Researcher: The target is a bacterial YdhG-like domain-containing protein, with this sequence: MATGQSAPTTIDAYIDGFPNDVRAILRRIRTAVKEAAPEAEEAIKYGIPTFVLHGNLVHFAAFRHHIGFYPAPSGIDHFKDALSAYARAKGSVRFPLDTPIPYELIKRIVRFRVTENTTRKAPKKTATTTAKRTSTTTSKTTSKTTSKKAPTRPRKNTE

The starting design is a 63-residue minibinder: SKDIEEDNALFEVQGAKIYFMNKIEEAIENGDYSEKAKKEIEKAMKEFIKAIKKYLIIKVLNQ

Computed backbone of the complex, before any changes:
């Protein structure tokens, strides 16, 4: 299909560029990822469907003869025994289109990646404004926090 | 067939691209510009270039 296609900006638009049987597979993969990672956001990165949850979570793409699934190297390494039947590289695995796509294995891998991203230290967040009040009524009214100390980051007011 | 061979090589290019780009995004997001992080990014870039070269060779030889 020679579309001169402008790069799709949504997963829906990406999927629409494929034949009906591939579209059904791609929709089912999207559903499996959403089931395993309901808090993740959808995006297109590097031209392909991407899910984001505290950083990139997984990507997937259709090729002429297979699906490429990209759950990062840790997702491949942790599941290498379950993935033993599939061709793999450092952060990628391919699932042939002429055999059933392993949707349940995809969900297991995505759940692992969710746990990994949510327990890894996230990048620093912007400081929140206060709400967690200091609820102590101690008498340290002013001084302290004065501007004389070296600031490191121990921020205790995560607000 | 050469169609399958080319398809597999393209998968490898896309995977190497994603890996390389994710390493860069992780470094920026984490503020990690250490020499270790820089060496990992450089290694990922070399693997991406290697995958591109392999794909291009396959395309030429399969004309």
């Amino acid at each position: 299909m020679a579309t001169g296609q402008s790069a799709p900006t949504t997963i829906d638009a990406y999927i629409d560029g494929f034949p009906n049987d591939v579209r059904a597979i791609l929709r089912r993969i999207r559903t499996a990822v959403k089931e395993a990672a309901p808090e993740a956001e959808e995006a297109i990165k590097y031209g392909i469907p991407t899910f984001v949850l505290h950083g990139n979570l997984v990507h997937f793409a259709a090729f002429r003869h297979h699906i490429g699934f990209y759950p990062a190297p840790s997702g491949i390494d942790h599941f290498k025994d379950a993935l033993s039947a599939y061709a793999r590289a450092k952060g990628s695995v391919r699932f042939p289109l002429d055999t059933p796509i392993p949707y349940e294995l995809i969900k297991r891998i995505v759940r692992f990646r969710v746990t990994e991203n949510t327990t890894r230290k996230a990048p620093k967040k912007t400081a929140t404004t206060t709400a967690k009040r200091t609820s102590t009524t101690t008498s340290k009214t002013t001084s302290k926090t004065t501007s004389k100390k070296a600031p490191t980051r121990p921020r205790k007011n995560t607000e | 067939s050469k169609d399958i061979e080319e398809d597999n090589a393209l998968f490898e290019v896309q995977g190497a691209k994603i890996y390389f780009m994710n390493k860069i995004e992780e470094a920026i997001e984490n503020g990690d510009y250490s020499e270790k992080a820089k060496k990992e990014i450089e290694k990922a870039m070399k693997e991406f270039i290697k995958a591109i070269k392999k794909y291009l060779i396959i395309k030429v030889l399969n004309q």

Where do they meet?

Modeller: Every structure and binding effect described here is computed, not measured. The binder's first helix lies across target strands and loops. Near its start, binder Asp7 meets target Arg64, His65 and His66, and binder Asn8 meets target Arg94. Binder Phe11 sits among target Phe63, His66, Tyr70 and Arg94. Farther along, binder Gln14, Lys17, Ile18, Met21 and Glu25 gather around target Tyr46. Each candidate carries substitutions in the binder and is compared with the reference, the best design so far.

Researcher: With glutamate in place of both Ile4 and Tyr19, would binding suffer?

Modeller: No, predicted binding improves, and this becomes the reference. Glu4 only grazes target His65, where isoleucine rested. Glu19 keeps the tyrosine's contact with target Pro73 but loses Lys90. These contacts do not explain the gain.

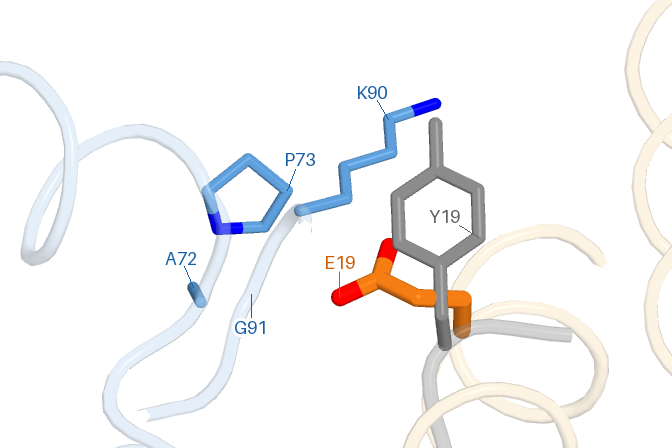
Glutamate (orange) in place of Tyr19 (gray), with target Pro73 and Lys90 in blue. Only one of the repeated predictions is pictured each time, with dashes for its possible hydrogen bonds; the discussion ignores those that don't recur across predictions.

Researcher: Does a candidate with glutamate in place of Asp7 and histidine in place of Gln14 bind less or more avidly?

Modeller: Far less avidly, by prediction. Glu7 keeps the hydrogen bonds to the backbone of target Arg64 and His65 but loses the one to His66. His14 gives up target Ile48 and the bond to the Tyr46 backbone. Either substitution could be responsible.

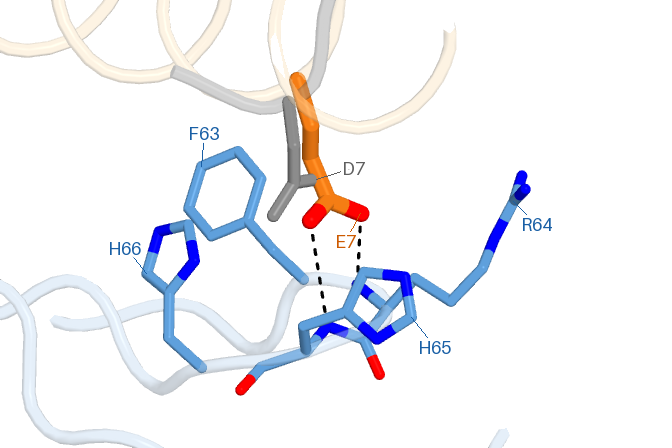
Glutamate in place of Asp7, beside target Arg64, His65 and His66.

Researcher: Is the binder stronger with leucine in place of Phe11, alanine in place of Glu19 and isoleucine in place of Glu25?

Modeller: No, it is modelled as much weaker. Leu11 no longer reaches target His66, Ser92 or Val93, and Ala19 leaves target Pro73. Ile25 cannot make glutamate's salt bridge to target Lys45 or its hydrogen bonds to Tyr46 and Asn56.

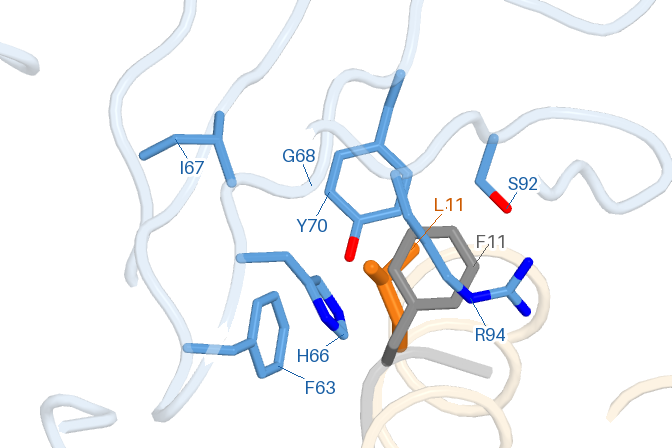
Leucine in place of Phe11, among target Phe63, His66, Tyr70 and Arg94.

Researcher: Would leucine in place of Glu19 and isoleucine in place of Glu29 hurt binding?

Modeller: No, it is expected to hold steady. Leu19 touches target Lys90 as well as Pro73, to no apparent benefit, and position 29 has no lasting partner either way. A tie leaves the reference unchanged.

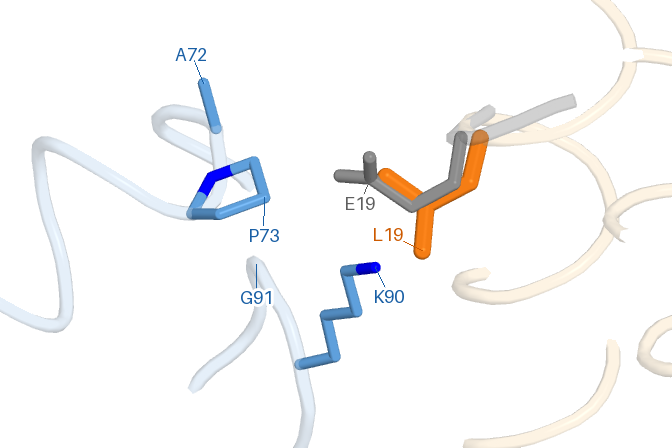
Leucine in place of Glu19, near target Pro73 and Lys90.

Researcher: Is binding less or more avid with leucine in place of Asp7, serine in place of Asn8 and asparagine in place of Gly15?

Modeller: Much less avid in the prediction, which cannot place the binder reliably. Leucine lacks aspartate's hydrogen-bonding group, serine may fall short of target Arg94, and asparagine may crowd target Tyr70, but these explanations are conjecture.

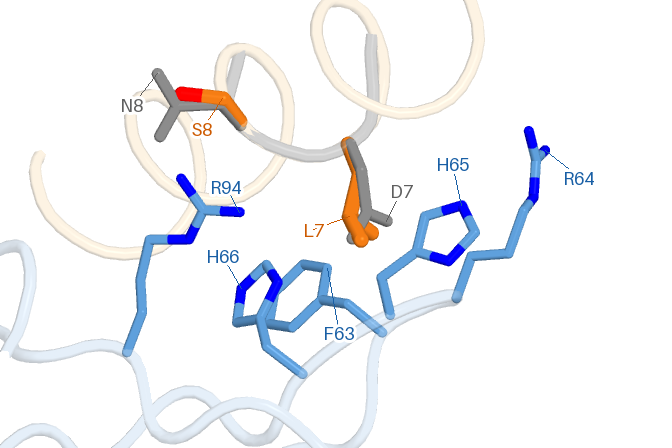
Leucine in place of Asp7 and serine in place of Asn8, laid onto the reference pose beside target Arg64, His66 and Arg94.

Researcher: Does methionine in place of Gln14 make a stronger binder?

Modeller: No, the two are computed to be about equivalent, so Gln14 stays. Methionine loses the hydrogen bond to the target Tyr46 backbone but still lies against Ile48, Phe63 and Tyr70. A flexible, uncharged chain may fit well enough to compensate.

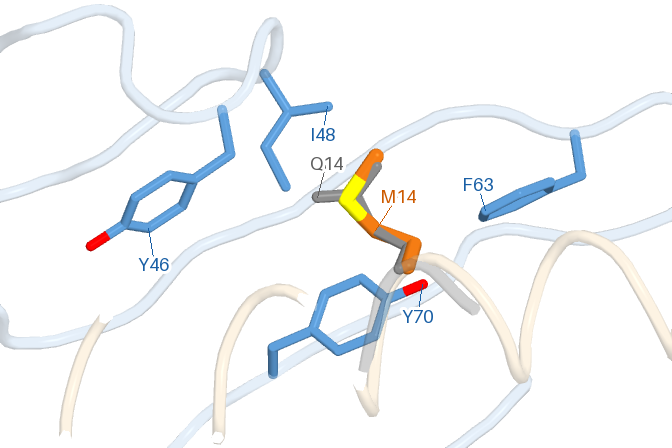
Methionine in place of Gln14, with target Tyr46, Ile48, Phe63 and Tyr70.

Researcher: With methionine in place of Phe11, valine in place of Glu25 and glutamine in place of Glu29, would binding suffer?

Modeller: Yes, predicted binding suffers badly. Met11 keeps phenylalanine's neighbours, position 29 stays free, and binder Glu6 gains a salt bridge to target Arg64. Val25, however, loses target Lys45, Tyr46 and Asn56, a plausible cause that this combination cannot isolate.

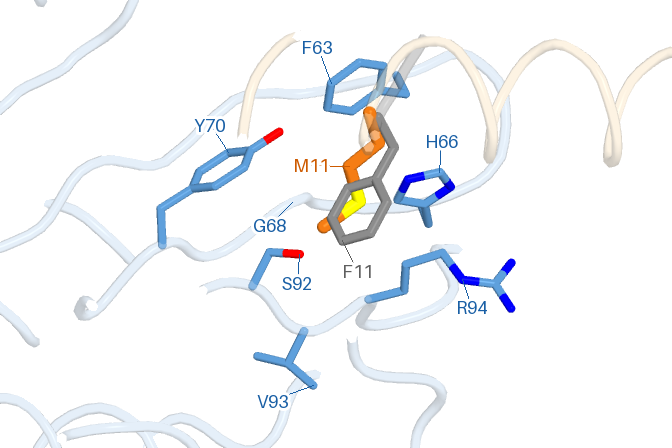
Methionine in place of Phe11, among target Phe63, Tyr70 and Arg94.

Researcher: Does the candidate with tryptophan in place of Phe11 bind less or more avidly?

Modeller: More avidly, as modelled, and it becomes the reference. The larger ring leaves target Gly68 but reaches Arg88 and Ala89, and a hydrogen bond forms to the target Val93 backbone. Wider coverage and that polar link probably account for the gain.

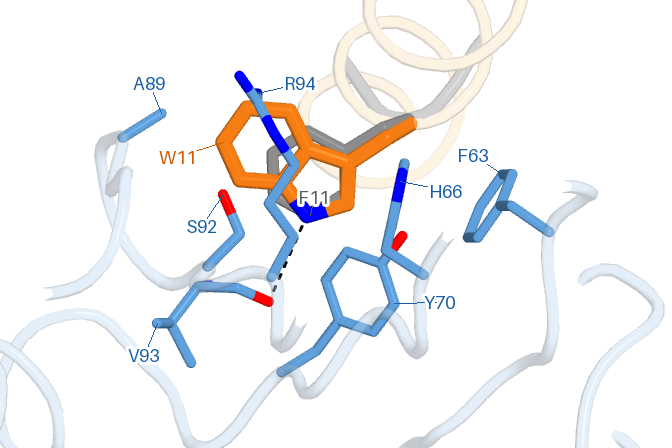
Tryptophan in place of Phe11, with target Tyr70, Ala89, Val93 and Arg94.

Researcher: Is the binder stronger with isoleucine back in place of Glu4?

Modeller: No, it is predicted to be equivalent, and Glu4 stays. Both residues rest against target His65. This suggests that Glu19 supplied the first candidate's advantage, although position 11 has since changed.

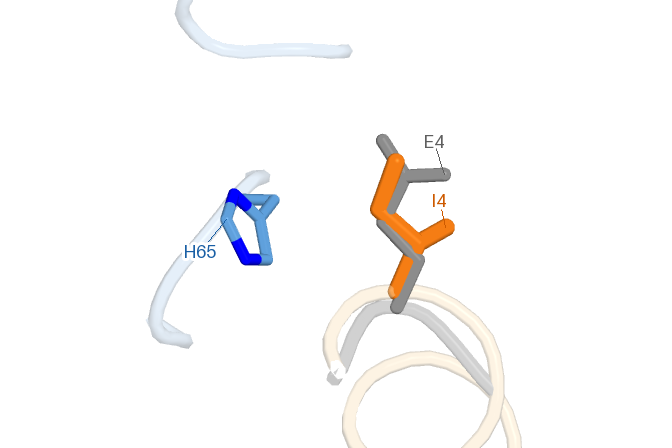
Isoleucine in place of Glu4, beside target His65.

Researcher: Would binding suffer with tyrosine in place of Asn8 and arginine in place of Gln14?

Modeller: Yes, a large loss is expected. Tyr8 still touches target Arg94 but no longer hydrogen-bonds to it. Arg14 loses the bond to the target Tyr46 backbone and brings a charge against Ile48, Phe63 and Tyr70, which may be costly on so nonpolar a patch.

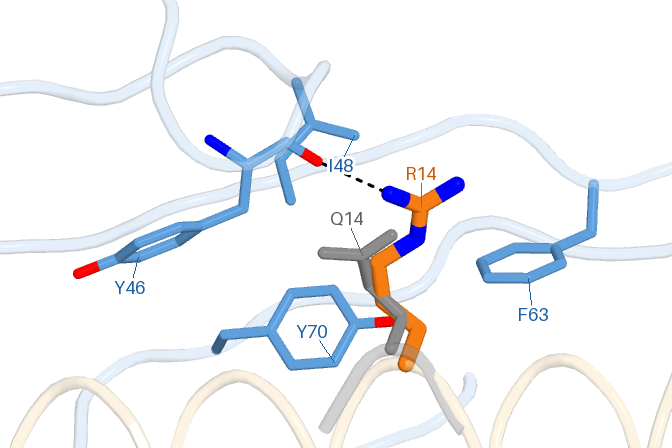
Arginine in place of Gln14, with target Tyr46, Ile48, Phe63 and Tyr70.

Researcher: Is binding less or more avid with arginine in place of Glu4?

Modeller: About equally avid, by computation, so the reference stands. Arg4 keeps target His65 and adds a salt bridge to Asp98. Acidic, basic and nonpolar residues all fare alike here.

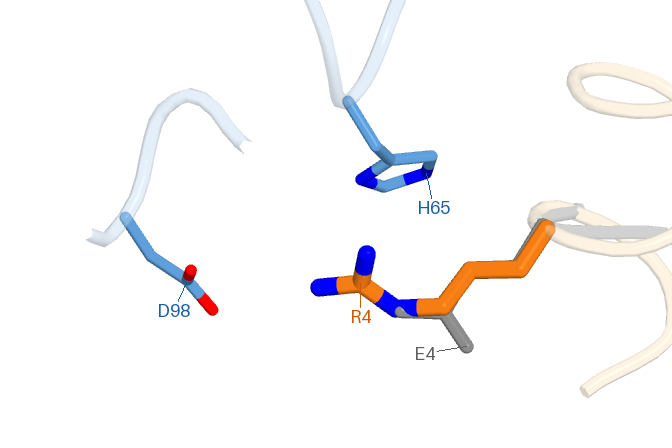
Arginine in place of Glu4, near target His65 and Asp98.

Researcher: Do asparagine in place of Asp7, tyrosine in place of Gly15 and phenylalanine in place of Glu25 give a stronger binder?

Modeller: No, it is predicted to be far weaker, with no dependable bound arrangement. Two well-connected carboxylates disappear, and a bulky ring replaces a glycine close to target Tyr70. Any of these might disrupt the fit.

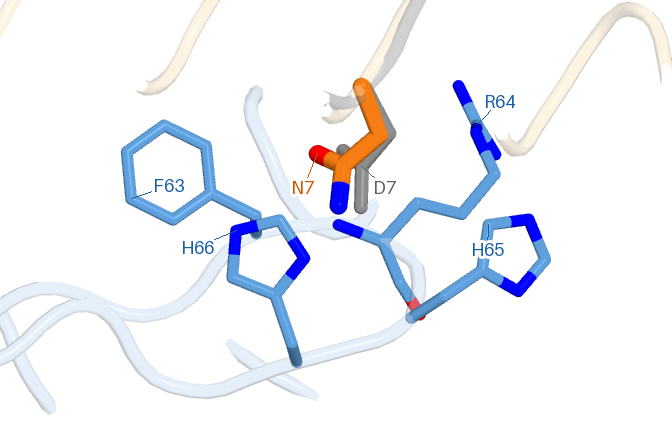
Asparagine in place of Asp7, laid onto the reference pose beside target Arg64, His65 and His66.

Researcher: Would glutamate in place of Asp7, on its own, hurt binding?

Modeller: Yes, computed binding falls sharply. The bonds to the backbone of target Arg64 and His65 survive, but the hydrogen bond to His66 goes, as does binder Trp11's contact with that histidine. With charge unchanged, the extra length is the likely problem.

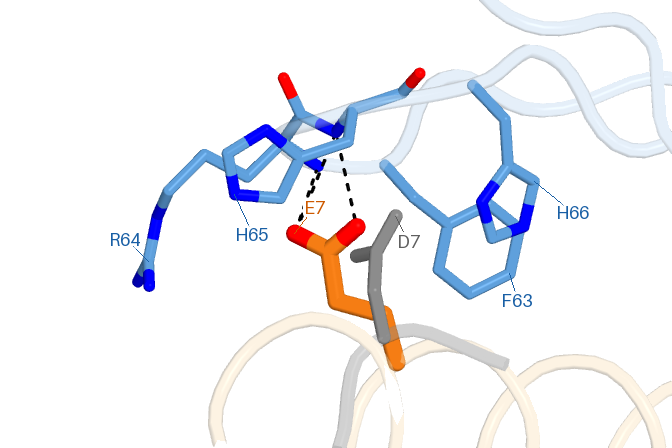
Glutamate in place of Asp7, with target Phe63, Arg64, His65 and His66.

Researcher: Does a candidate with leucine in place of Asn8 bind less or more avidly?

Modeller: Far less avidly, the prediction says. Leucine merely brushes target Arg94, where asparagine made a hydrogen bond. The bonds from binder Asp3 to target His65 and binder Trp11 to target Val93 also vanish, so Asn8 may help seat this stretch of helix.

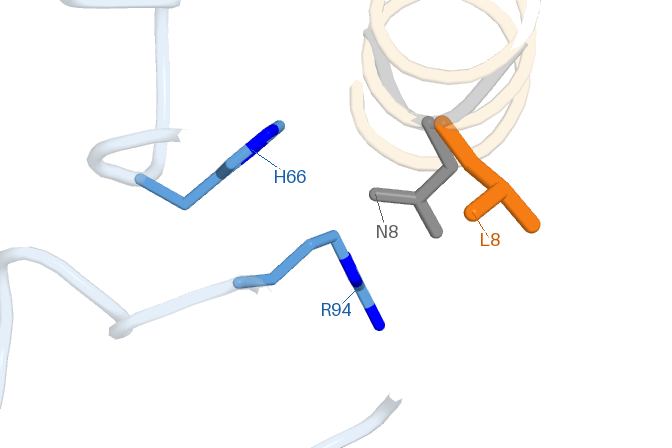
Leucine in place of Asn8, near target His66 and Arg94.

Researcher: Is the binder stronger with methionine in place of Ala9, phenylalanine in place of Trp11 and arginine in place of Glu29?

Modeller: No, it is modelled as weaker. Position 9 stays off the target, and position 29 trades one set of glancing contacts for another. Phe11 gives up target Arg88, Ala89 and the Val93 hydrogen bond, consistent with tryptophan's earlier advantage.

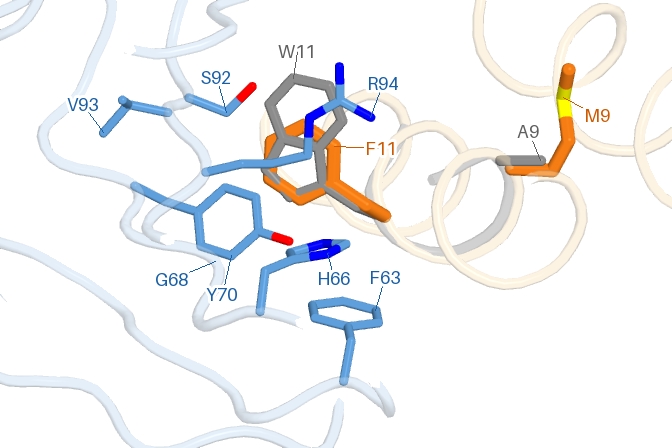
Phenylalanine in place of Trp11 and methionine in place of Ala9, with target Phe63, Tyr70 and Val93.

Researcher: With arginine in place of Gln14 and aspartate in place of Glu29, would binding suffer?

Modeller: Yes, severely in the prediction. Position 29 loses only faint contacts, while Arg14 again lacks the bond to the target Tyr46 backbone. Methionine manages without that bond, so arginine's charge or bulk is the likelier cause.

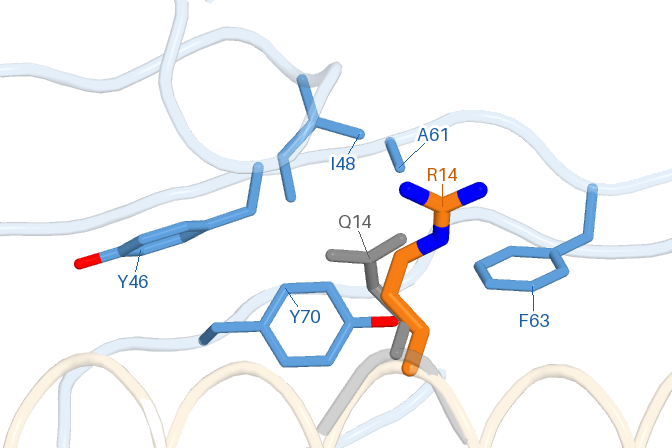
Arginine in place of Gln14, among target Tyr46, Ile48, Ala61 and Phe63.

Researcher: Is binding less or more avid with aspartate in place of Glu4, proline in place of Asp7 and glutamine in place of Lys17?

Modeller: It is expected to be much less avid, and the binder's placement is too uncertain to read contacts. Proline removes Asp7's hydrogen-bonding side chain and may distort the helix. Replacing Lys17, which lay against target Tyr46, could also contribute.

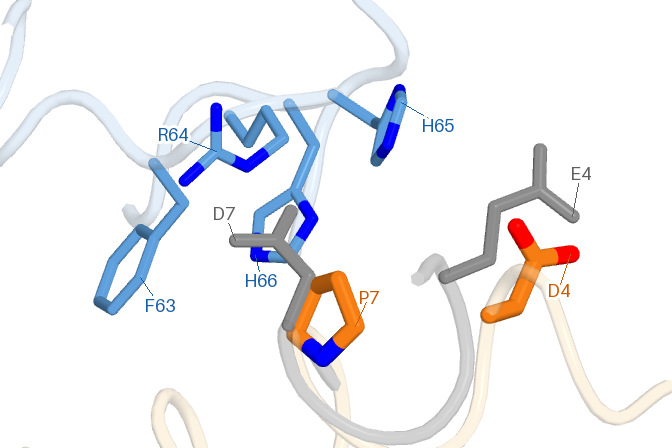
Proline in place of Asp7 and aspartate in place of Glu4, laid onto the reference pose near target Arg64 and His65.

Researcher: Do isoleucine in place of Glu4, aspartate in place of Trp11 and threonine in place of Asn22 make a stronger binder?

Modeller: Yes, stronger by prediction, and this becomes the reference. Asp11 gives up tryptophan's wider reach but hydrogen-bonds to target His66 and Tyr70, while binder Asp7 loses its own bond to that histidine. Thr22 hydrogen-bonds to target Asn56, which asparagine only skimmed, and Ile4 keeps target His65. The new polar links may outweigh the lost surface, though no substitution can be credited alone.

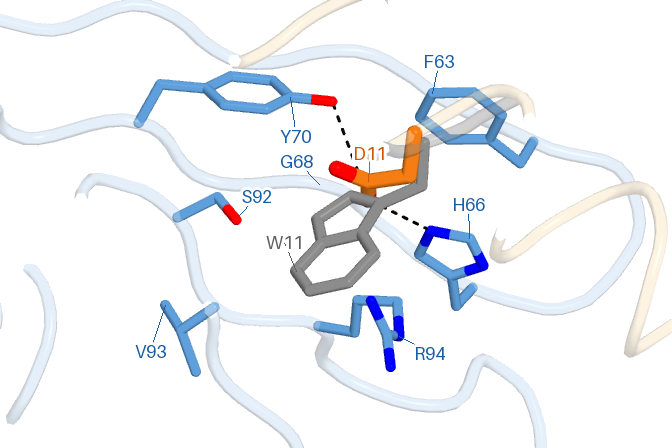
Aspartate in place of Trp11, among target Phe63, His66, Tyr70 and Arg94.

Researcher: Would binding suffer with tyrosine in place of Lys17 and phenylalanine in place of Glu25?

Modeller: Yes, modelled binding declines, so neither is kept. Tyr17 lies against target Tyr46 as lysine did. Phe25 loses the salt bridge to target Lys45 and the hydrogen bond to Tyr46, and binder Thr22 loses its bond to target Asn56. These polar losses are the probable cause.

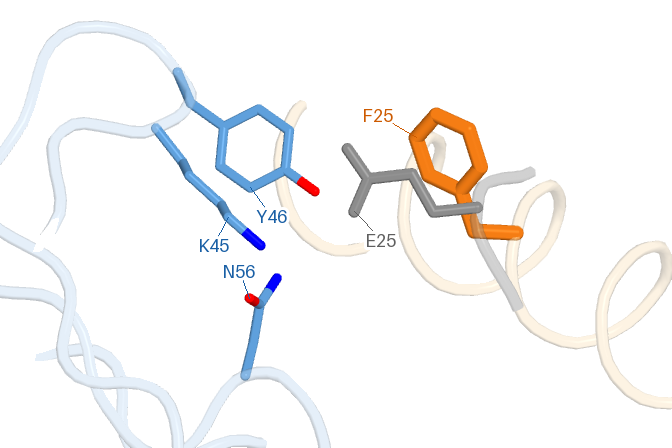
Phenylalanine in place of Glu25, beside target Lys45, Tyr46 and Asn56.

Researcher: Which candidate ranks highest overall?

Modeller: The one that differs from the start by Asp11, Glu19 and Thr22, and is predicted to bind far better: SKDIEEDNALDEVQGAKIEFMTKIEEAIENGDYSEKAKKEIEKAMKEFIKAIKKYLIIKVLNQ

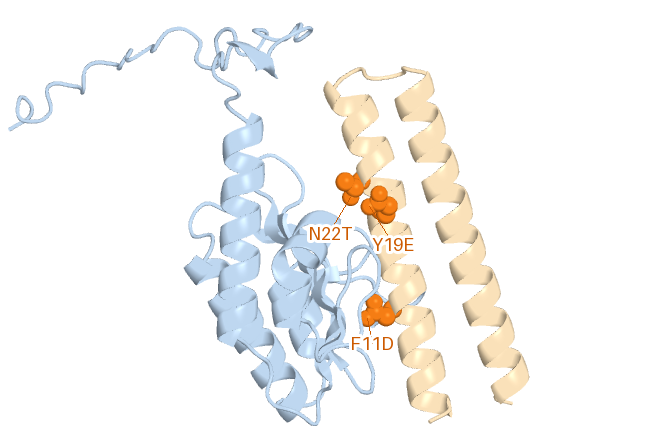
The final complex, with the target pale blue, the binder pale orange and the side chains that differ from the start as orange spheres.

Researcher: What does this target want from a binder?

Modeller: The predictions favor a helix with precisely placed polar groups. The clearest cases are binder Asp7, against the backbone of target Arg64 and His65, and binder Asn8, against target Arg94. At binder position 11, tryptophan beats phenylalanine, yet the best combination has aspartate bonding to target His66 and Tyr70, alongside binder Thr22 bonding to target Asn56. Binder position 14 suits uncharged glutamine or methionine. Binder Lys17, Ile18 and Met21 cover target Tyr46, although the latter two are never varied, and binder Glu25 pairs with target Lys45. Binder position 4 is permissive, and position 19 accepts glutamate or leucine.

In the binder, the predictions argue against lengthening Asp7 or making position 8 nonpolar. On the weaker evidence of combined substitutions, they also disfavor arginine at 14, larger residues in place of Gly15 and hydrophobic residues in place of Glu25.